Engineer: What is the target, and where does the minibinder sit?

Analyst: It is the flagellar export chaperone FlgN from Fretibacterium. The site is a mostly helical surface mixing hydrophobic and polar side chains. All structures and outcomes here are computed, not measured.

Engineer: The target sequence is MRGEVEALISAVLEEADAIDDLVEVVRDQREAVKVGDAEEMDGLMKEMHEVVFDVQTQELRRSDLAKRLAAQFGCEPCAESLAVPMDEAERALFNGAADRLTQSVFVLKSEMAILSGLIDQNKRYTAMLLSEWRRLMGEGAADAGAADFRG

The 63-residue starting binder is MLTDGMSPEERERYFKRLEKGQKFLDALVDFISYSGFPSDSPADQDEALEELRRAAEEFMATQ

Co-folded model of the target and the binder:
Amino acid sequence: MRGEVEALISAVLEEADAIDDLVEVVRDQREAVKVGDAEEMDGLMKEMHEVVFDVQTQELRRSDLAKRLAAQFGCEPCAESLAVPMDEAERALFNGAADRLTQSVFVLKSEMAILSGLIDQNKRYTAMLLSEWRRLMGEGAADAGAADFRG
Amino acid sequence: MLTDGMSPEERERYFKRLEKGQKFLDALVDFISYSGFPSDSPADQDEALEELRRAAEEFMATQ
């Protein structure tokens, strides 16, 4: 019992660590967008691919261990059900690990939302500038749309 | 700006690449099964994994 409980706890923590690594990549992407460093962003997109596959691997391992332990306990493979048959020391460590993983996912979602907003802002600003340049080039000296430019 | 010095076509491809990267991250989060451990259904987990693999392929096609 302790051996498989310990293996699951370790897998949960390793997944949280992999997600934390992805958080750092997303934070670096945010900074690259802020300063307009497309070359840095390109490198970070490649790194993101590698780190996402590491997270996927860790999730599959954690999920498999959870299912195996749940089959041994005769319960559903969810954190709430798995914790019931554990002794007090095991449950405390398991709940701590699950909380750590939950927090890592929450932080990742938060950082992803910030990055998405910055990319969208950059895209909208670029579209606005292109629209203004087309107006100026298509109209020669015409000044009809100057009030719409907000750069 | 990220796209300074790019042609209009290069800018569009660059933003499409960024969009595919965002969808790839979204698909990963969906696959992780959530903040509380597992999804309600094994079929949902398999679908999320397939969507993650599809999103990865689409993202890599822009690299």

Each trial changes the incumbent, the best binder so far. The first makes Glu19Asp in helix 1 and Gln63Pro at the tail. What do the old residues touch?

Analyst: Glu19 has no steady partner, and Gln63 grazes the target's Met45 and Lys46. The variant ranks far lower. Asp19 forms a salt bridge with target Lys123, but Pro63 makes no lasting contact and the pose shifts, costing the binder's Leu2 most of its packing.

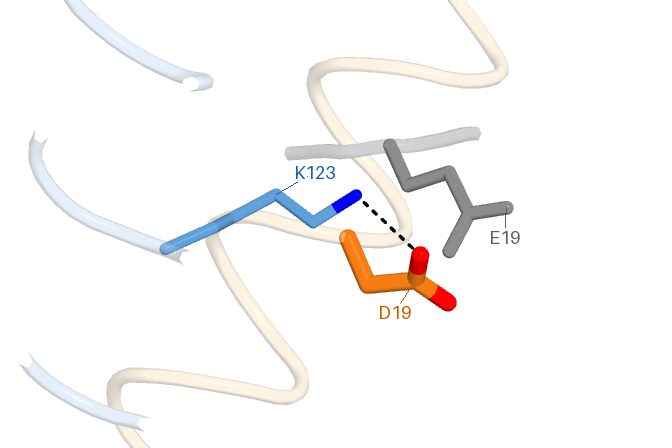
Glu19Asp beside target Lys123, with the old side chain gray, the new one orange and the target's residues blue. These views use one predicted model apiece and draw its polar contacts as dashes; the text goes by what most predictions agree on, which may be fewer bonds.

Engineer: What about Met1Lys with Leu18Phe in helix 1?

Analyst: Met1 rests on the target's Tyr125, and Leu18 on its Met41, Met45 and Ile119. Predicted binding weakens greatly. Phe18 keeps those partners, while Lys1 leaves Tyr125. Lost terminal packing or crowding by the ring could be responsible.

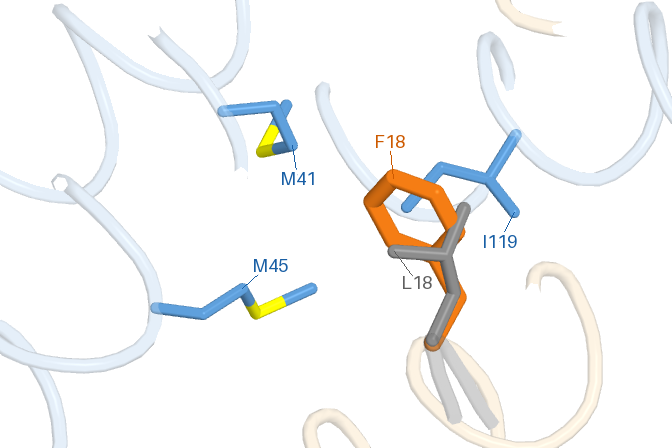
Leu18Phe with target Met41, Met45 and Ile119.

Engineer: And Pro38Val in the central loop, with Ala56Gln in helix 2?

Analyst: Pro38 brushes the target's Cys78 and Ala79, and Ala56 touches its Phe53. This design is predicted to bind better and becomes the incumbent. Val38 packs against target Leu101 and Val105, and Gln56 hydrogen-bonds to target His49. Either contact may help.

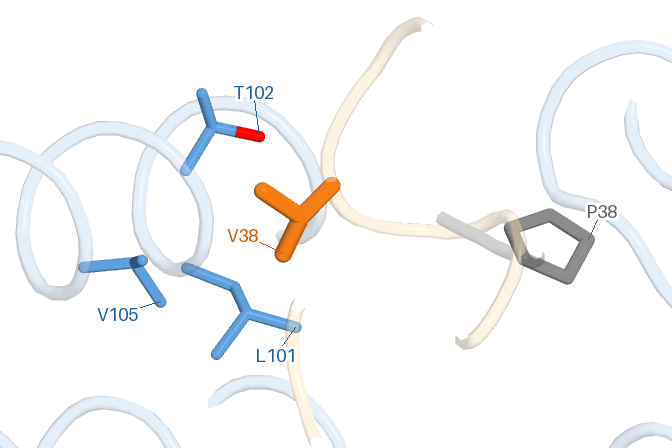
Pro38Val with target Leu101, Thr102 and Val105, the old binder overlaid on the new pose.

Engineer: Next come two loop replacements, Leu2Val and Phe37Asp.

Analyst: Leu2 lies against the target's Val33, Gly36 and Ala38. Phe37 occupies a pocket including target Val12, Ala79, Leu82 and Phe94. The pair ranks far lower. Val2 retains only Gly36, Asp37 has no steady contact, and the pose moves. A carboxylate probably cannot replace a ring in such greasy surroundings.

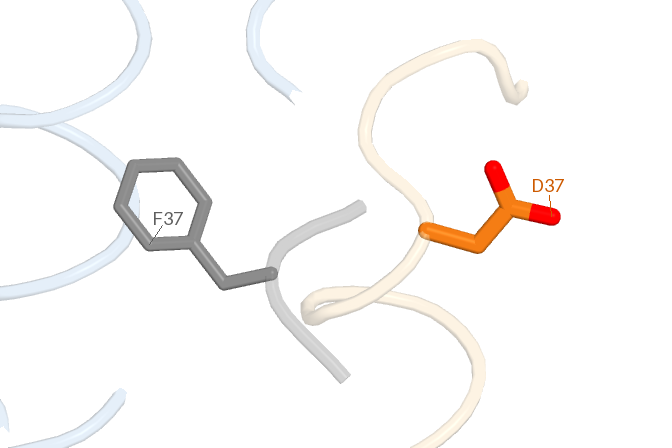
Phe37Asp, the old binder overlaid on the new pose, with no target residue close enough to draw.

Engineer: How do Phe31Tyr in helix 1 and Val38Gln fare?

Analyst: Phe31 covers the target's Glu59 and Leu60, and Val38 its Leu101 and Val105. The ranking hardly moves, so the incumbent stays. Tyr31 keeps only Glu59, while Gln38 hydrogen-bonds to target Thr102 and the Ala98 backbone. Polar bonds may compensate for lost packing.

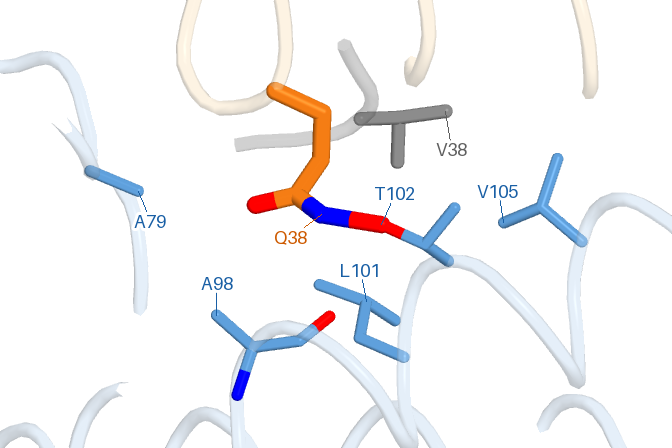
Val38Gln near target Ala98, Leu101, Thr102 and Val105.

Engineer: What of Ser39Leu in the loop and Phe59Ile in helix 2?

Analyst: Ser39 has no steady contact, while Phe59 lies across the target's Met45, Met48 and His49. The variant is predicted to bind much worse. Leu39 only skims the target, and Ile59 barely reaches His49. The shorter, branched side chain likely cannot cover that patch.

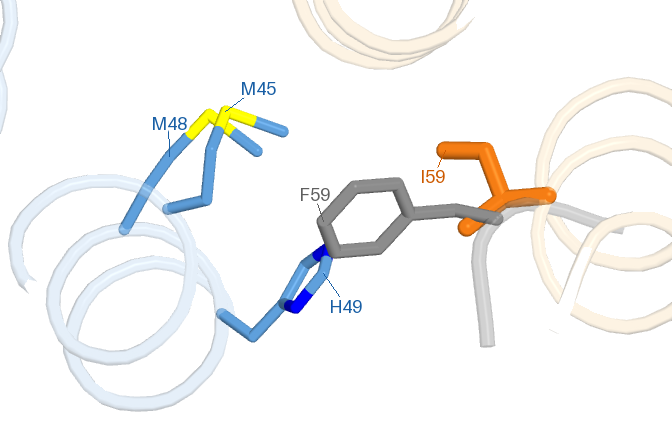
Phe59Ile with target Met45, Met48 and His49.

Engineer: And the helix 1 neighbors Phe24Ala and Leu25Gln?

Analyst: Phe24 packs against the target's His49 and Val52, and Leu25 against its Leu22, Met48 and Met112. Together the replacements are predicted to strengthen binding, and both carry forward. Ala24 loses contact, but Gln25 keeps both methionines and hydrogen-bonds to target Gln29. Its amide may suit a polar partner amid hydrophobic ones, though the two effects are inseparable.

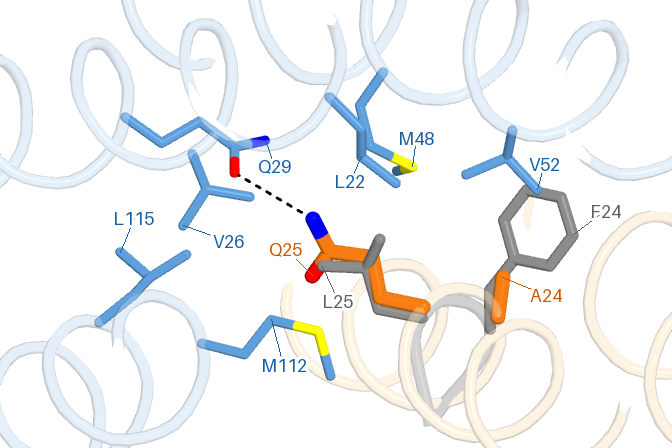
Leu25Gln and Phe24Ala near target Gln29, Met48, Val52 and Met112.

Engineer: What does Ser33Glu do alone, in the same helix?

Analyst: Ser33 scarcely reaches the target's Val105. The variant ranks higher and takes over as incumbent. Glu33 packs on target Val105 and Lys109 and forms a salt bridge with the lysine. Greater reach and a complementary charge plausibly explain the gain.

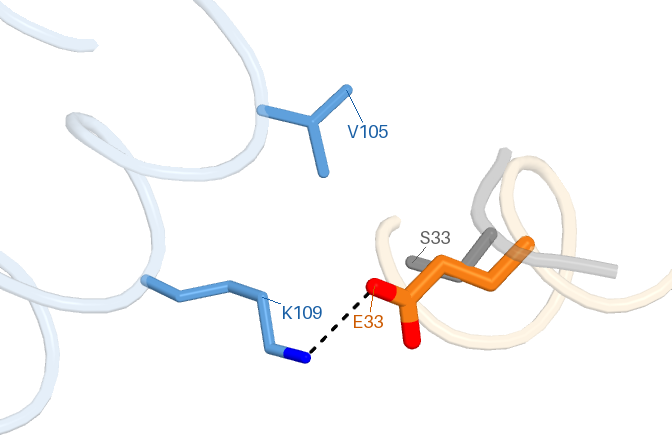
Ser33Glu with target Val105 and Lys109.

Engineer: Then Leu28Val, also in helix 1, with Glu33Gln?

Analyst: Leu28 contacts the target's Val52, Val55 and Gln56, and Glu33 has the contacts just described. Predicted binding is about the same, leaving the incumbent in place. Val28 keeps both valines, and Gln33 keeps its packing and hydrogen-bonds to target Lys109. Reach and a polar tip may matter more than charge.

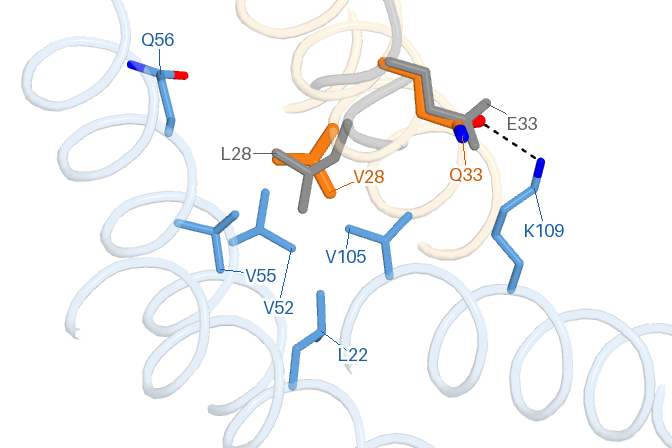
Leu28Val and Glu33Gln near target Val52, Val55, Val105 and Lys109.

Engineer: What about Leu2Asn with Phe37Asp?

Analyst: Leu2 touches the target's Val33, Gly36, Ala38 and Asn122, and Phe37 fills its pocket. The design ranks far lower. Asn2 trades packing for a hydrogen bond to the target's backbone, and Asp37 again finds no partner. The emptied pocket is a likely cause, although position 2 changes both times.

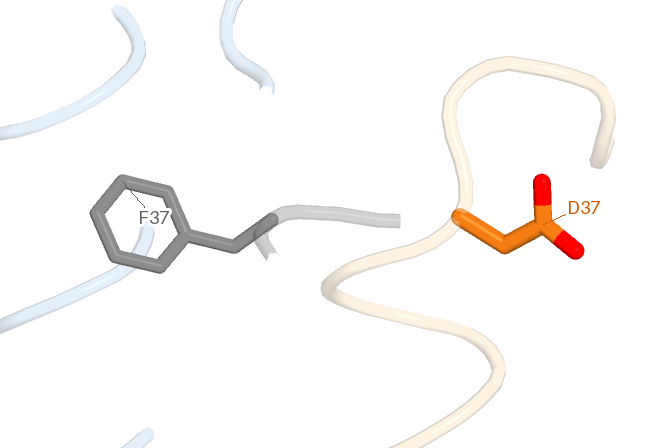
Phe37Asp, the old binder overlaid on the new pose, with no target residue near enough to show.

Engineer: And Gln25Trp by itself?

Analyst: Gln25 bonds to the target's Gln29 and packs on its Met48 and Met112. Tryptophan is predicted to weaken binding. It adds target Leu115 but gives up the hydrogen bond, and the binder's Gln22 and Val29 each lose a contact. The bulky ring may disturb its neighbors' fit.

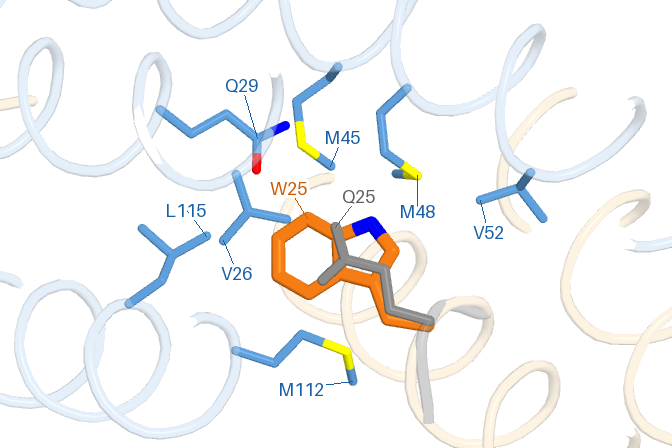
Gln25Trp among target Gln29, Met48, Met112 and Leu115.

Engineer: Next are Phe15Met in helix 1 and Leu49Tyr in helix 2.

Analyst: Phe15 rests on the target's Lys123 and Thr126, and Leu49 on its Gln56. The result ranks about level with the incumbent, which stays. Both keep their partners, with Met15 adding target Asn122 and Tyr49 adding target Leu60. These spots appear to accept other large side chains.

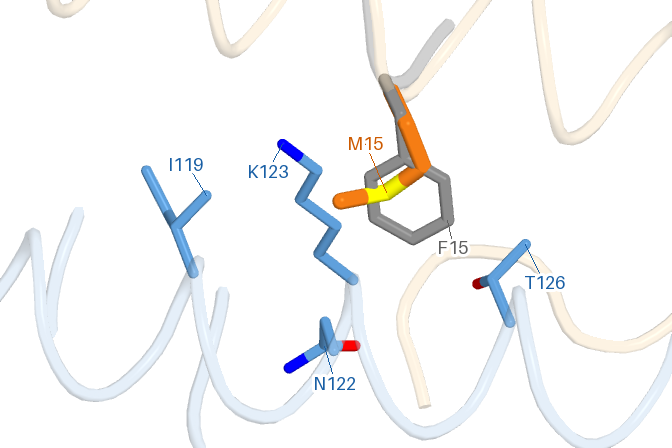
Phe15Met near target Asn122, Lys123 and Thr126.

Engineer: How about Asp26Leu and Ile32Asp in helix 1?

Analyst: Asp26 grazes the target's Met112, and Ile32 packs on its Ile19 and Glu59. Binding is predicted to weaken sharply. Leu26 settles onto Met112, but Asp32 loses contact and the pose shifts. An acid is probably ill suited between a hydrophobic residue and another acid.

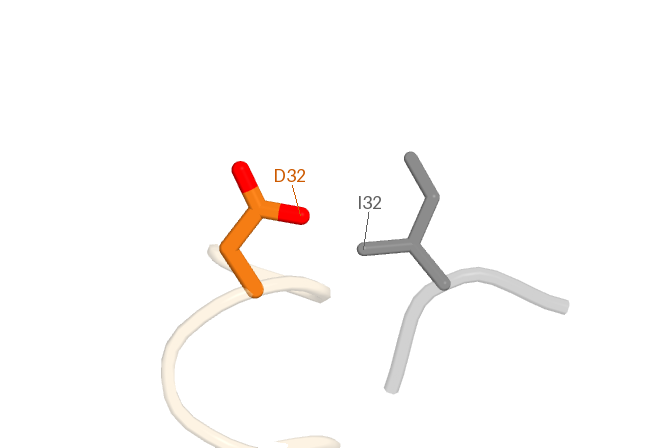
Ile32Asp, the old binder overlaid on the new pose, with no target residue within drawing range.

Engineer: And Val29Ala in that helix, with Gly36Asp in the loop?

Analyst: Val29 sits against the target's Leu108, Lys109 and Met112, while the binder's Gly36 skims target Cys78. This pair ranks far lower. Ala29 hardly reaches the target, and Asp36 only brushes it. Alanine may leave a gap, or the loop may need glycine's flexibility.

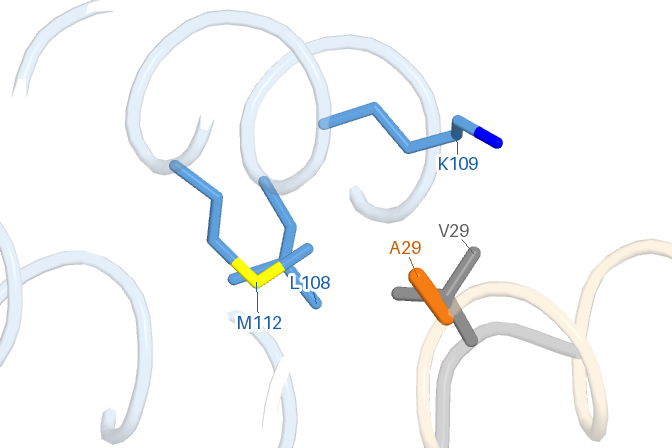
Val29Ala with target Leu108, Lys109 and Met112.

Engineer: What happens with Arg11Asn and Asp26Glu, both in helix 1?

Analyst: Arg11 lies on the target's Thr126 and Leu130, and Asp26 just touches its Met112. Predicted binding is essentially unchanged, and the incumbent remains. Both new residues only graze those partners, suggesting that arginine's packing contributes little.

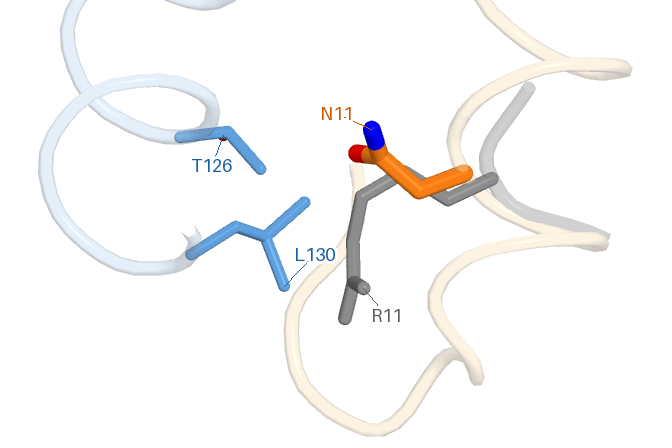
Arg11Asn near target Thr126 and Leu130.

Engineer: And Gln25Thr with Ser35Glu, at the end of that helix?

Analyst: Gln25 hydrogen-bonds to the target's Gln29, and Ser35 to its Arg62. The variant is predicted to bind far worse. Thr25 packs on target Leu108 and Met112 but loses Gln29 and Met48. Glu35 forms a salt bridge with Arg62, yet sits close to target Glu59. Shorter reach and charge repulsion are both plausible causes.

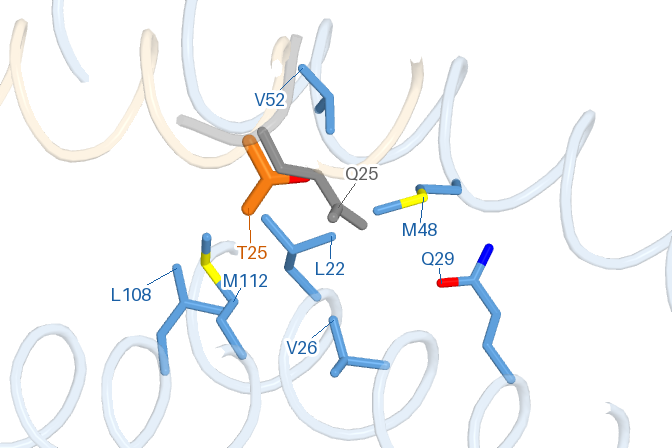
Gln25Thr near target Gln29, Met48, Leu108 and Met112.

Engineer: What about Val38Ile, with Gln45Arg in helix 2?

Analyst: Val38 now touches the target's Ala98 and Leu101, and Gln45 hydrogen-bonds to its Glu59. The design ranks lower. Ile38 packs on target Leu101, Thr102 and Val105, while Arg45 makes a salt bridge with Glu59 and bonds to target Ser63. These reasonable contacts do not explain the drop.

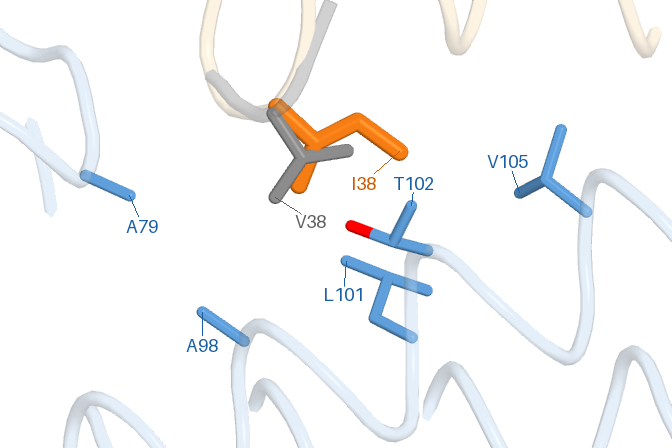
Val38Ile with target Leu101, Thr102 and Val105.

Engineer: Then Leu2Asn with Gly21Trp in helix 1?

Analyst: Leu2 has its packing around the target's Val33 and Ala38, and Gly21 barely meets target Met45 and Met48. These replacements are predicted to weaken binding greatly. Asn2 makes only a backbone hydrogen bond to target Gly36. Trp21 presses on target Val26, Gln29, Met48 and Leu115, and the binder's Gln25 loses its hydrogen bond, possibly through crowding.

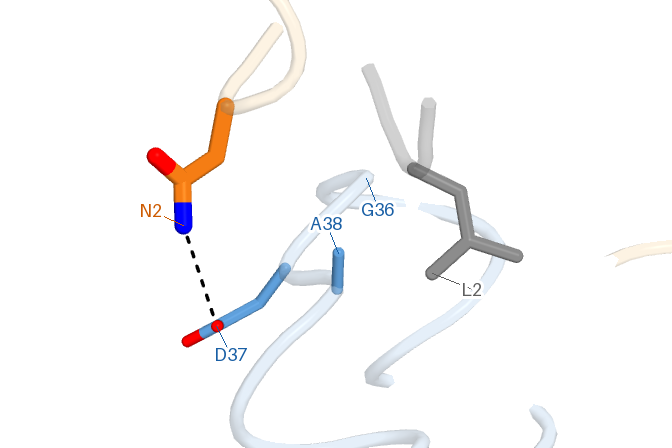
Leu2Asn near target Gly36, Asp37 and Ala38, the old binder overlaid on the new pose.

Engineer: And Arg17Trp in helix 1, with Gln56Tyr?

Analyst: Arg17 forms a salt bridge with the target's Asp42, and the binder's Gln56 now packs on target Val52. The variant ranks lower. Trp17 packs on target Asp42 and Met45 without the charge pair. Tyr56 hydrogen-bonds to target His49, which the binder's Phe59 stops packing against. Either loss may outweigh the gains.

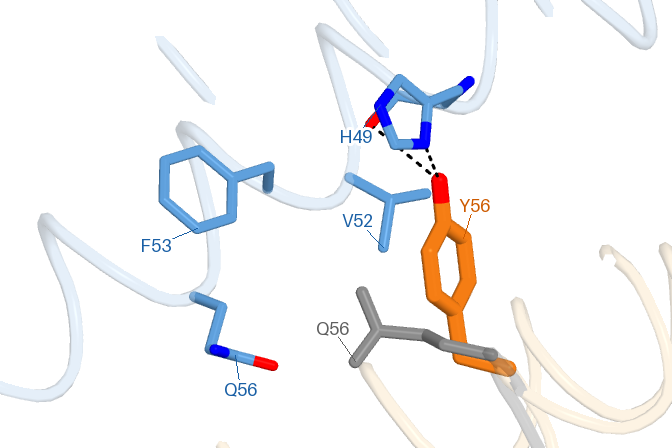
Gln56Tyr near target His49, Val52 and Phe53.

Engineer: Which design is best overall?

Analyst: The one carrying Phe24Ala, Leu25Gln, Ser33Glu, Pro38Val and Ala56Gln. It ranks far higher than the start, with a confidently predicted interface. Its sequence is MLTDGMSPEERERYFKRLEKGQKAQDALVDFIEYSGFVSDSPADQDEALEELRRAQEEFMATQ

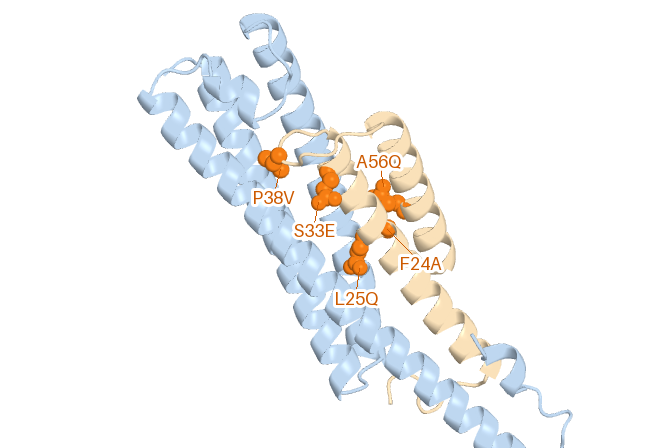
The final complex, target pale blue and binder pale orange, with side chains that differ from the start as orange spheres.

Engineer: So what does this target want from a binder?

Analyst: The predictions favor hydrophobic anchors: binder Phe37 in the pocket by target Phe94, binder Phe59 across target Met45, Met48 and His49, and binder Leu2, Leu18, Val29 and Ile32 along the interface. That evidence comes from paired replacements, so individual shares are uncertain.

They also favor long polar side chains with a partner: glutamine at binder position 25 for target Gln29, and glutamate or perhaps glutamine at 33 for target Lys109. Binder positions 11, 15, 28 and 49 look more tolerant. The predictions argue against shrinking the anchors, acids at 32 or 37, and tryptophan at 25 or possibly 21. An extra salt bridge or more contact does not by itself secure a higher rank.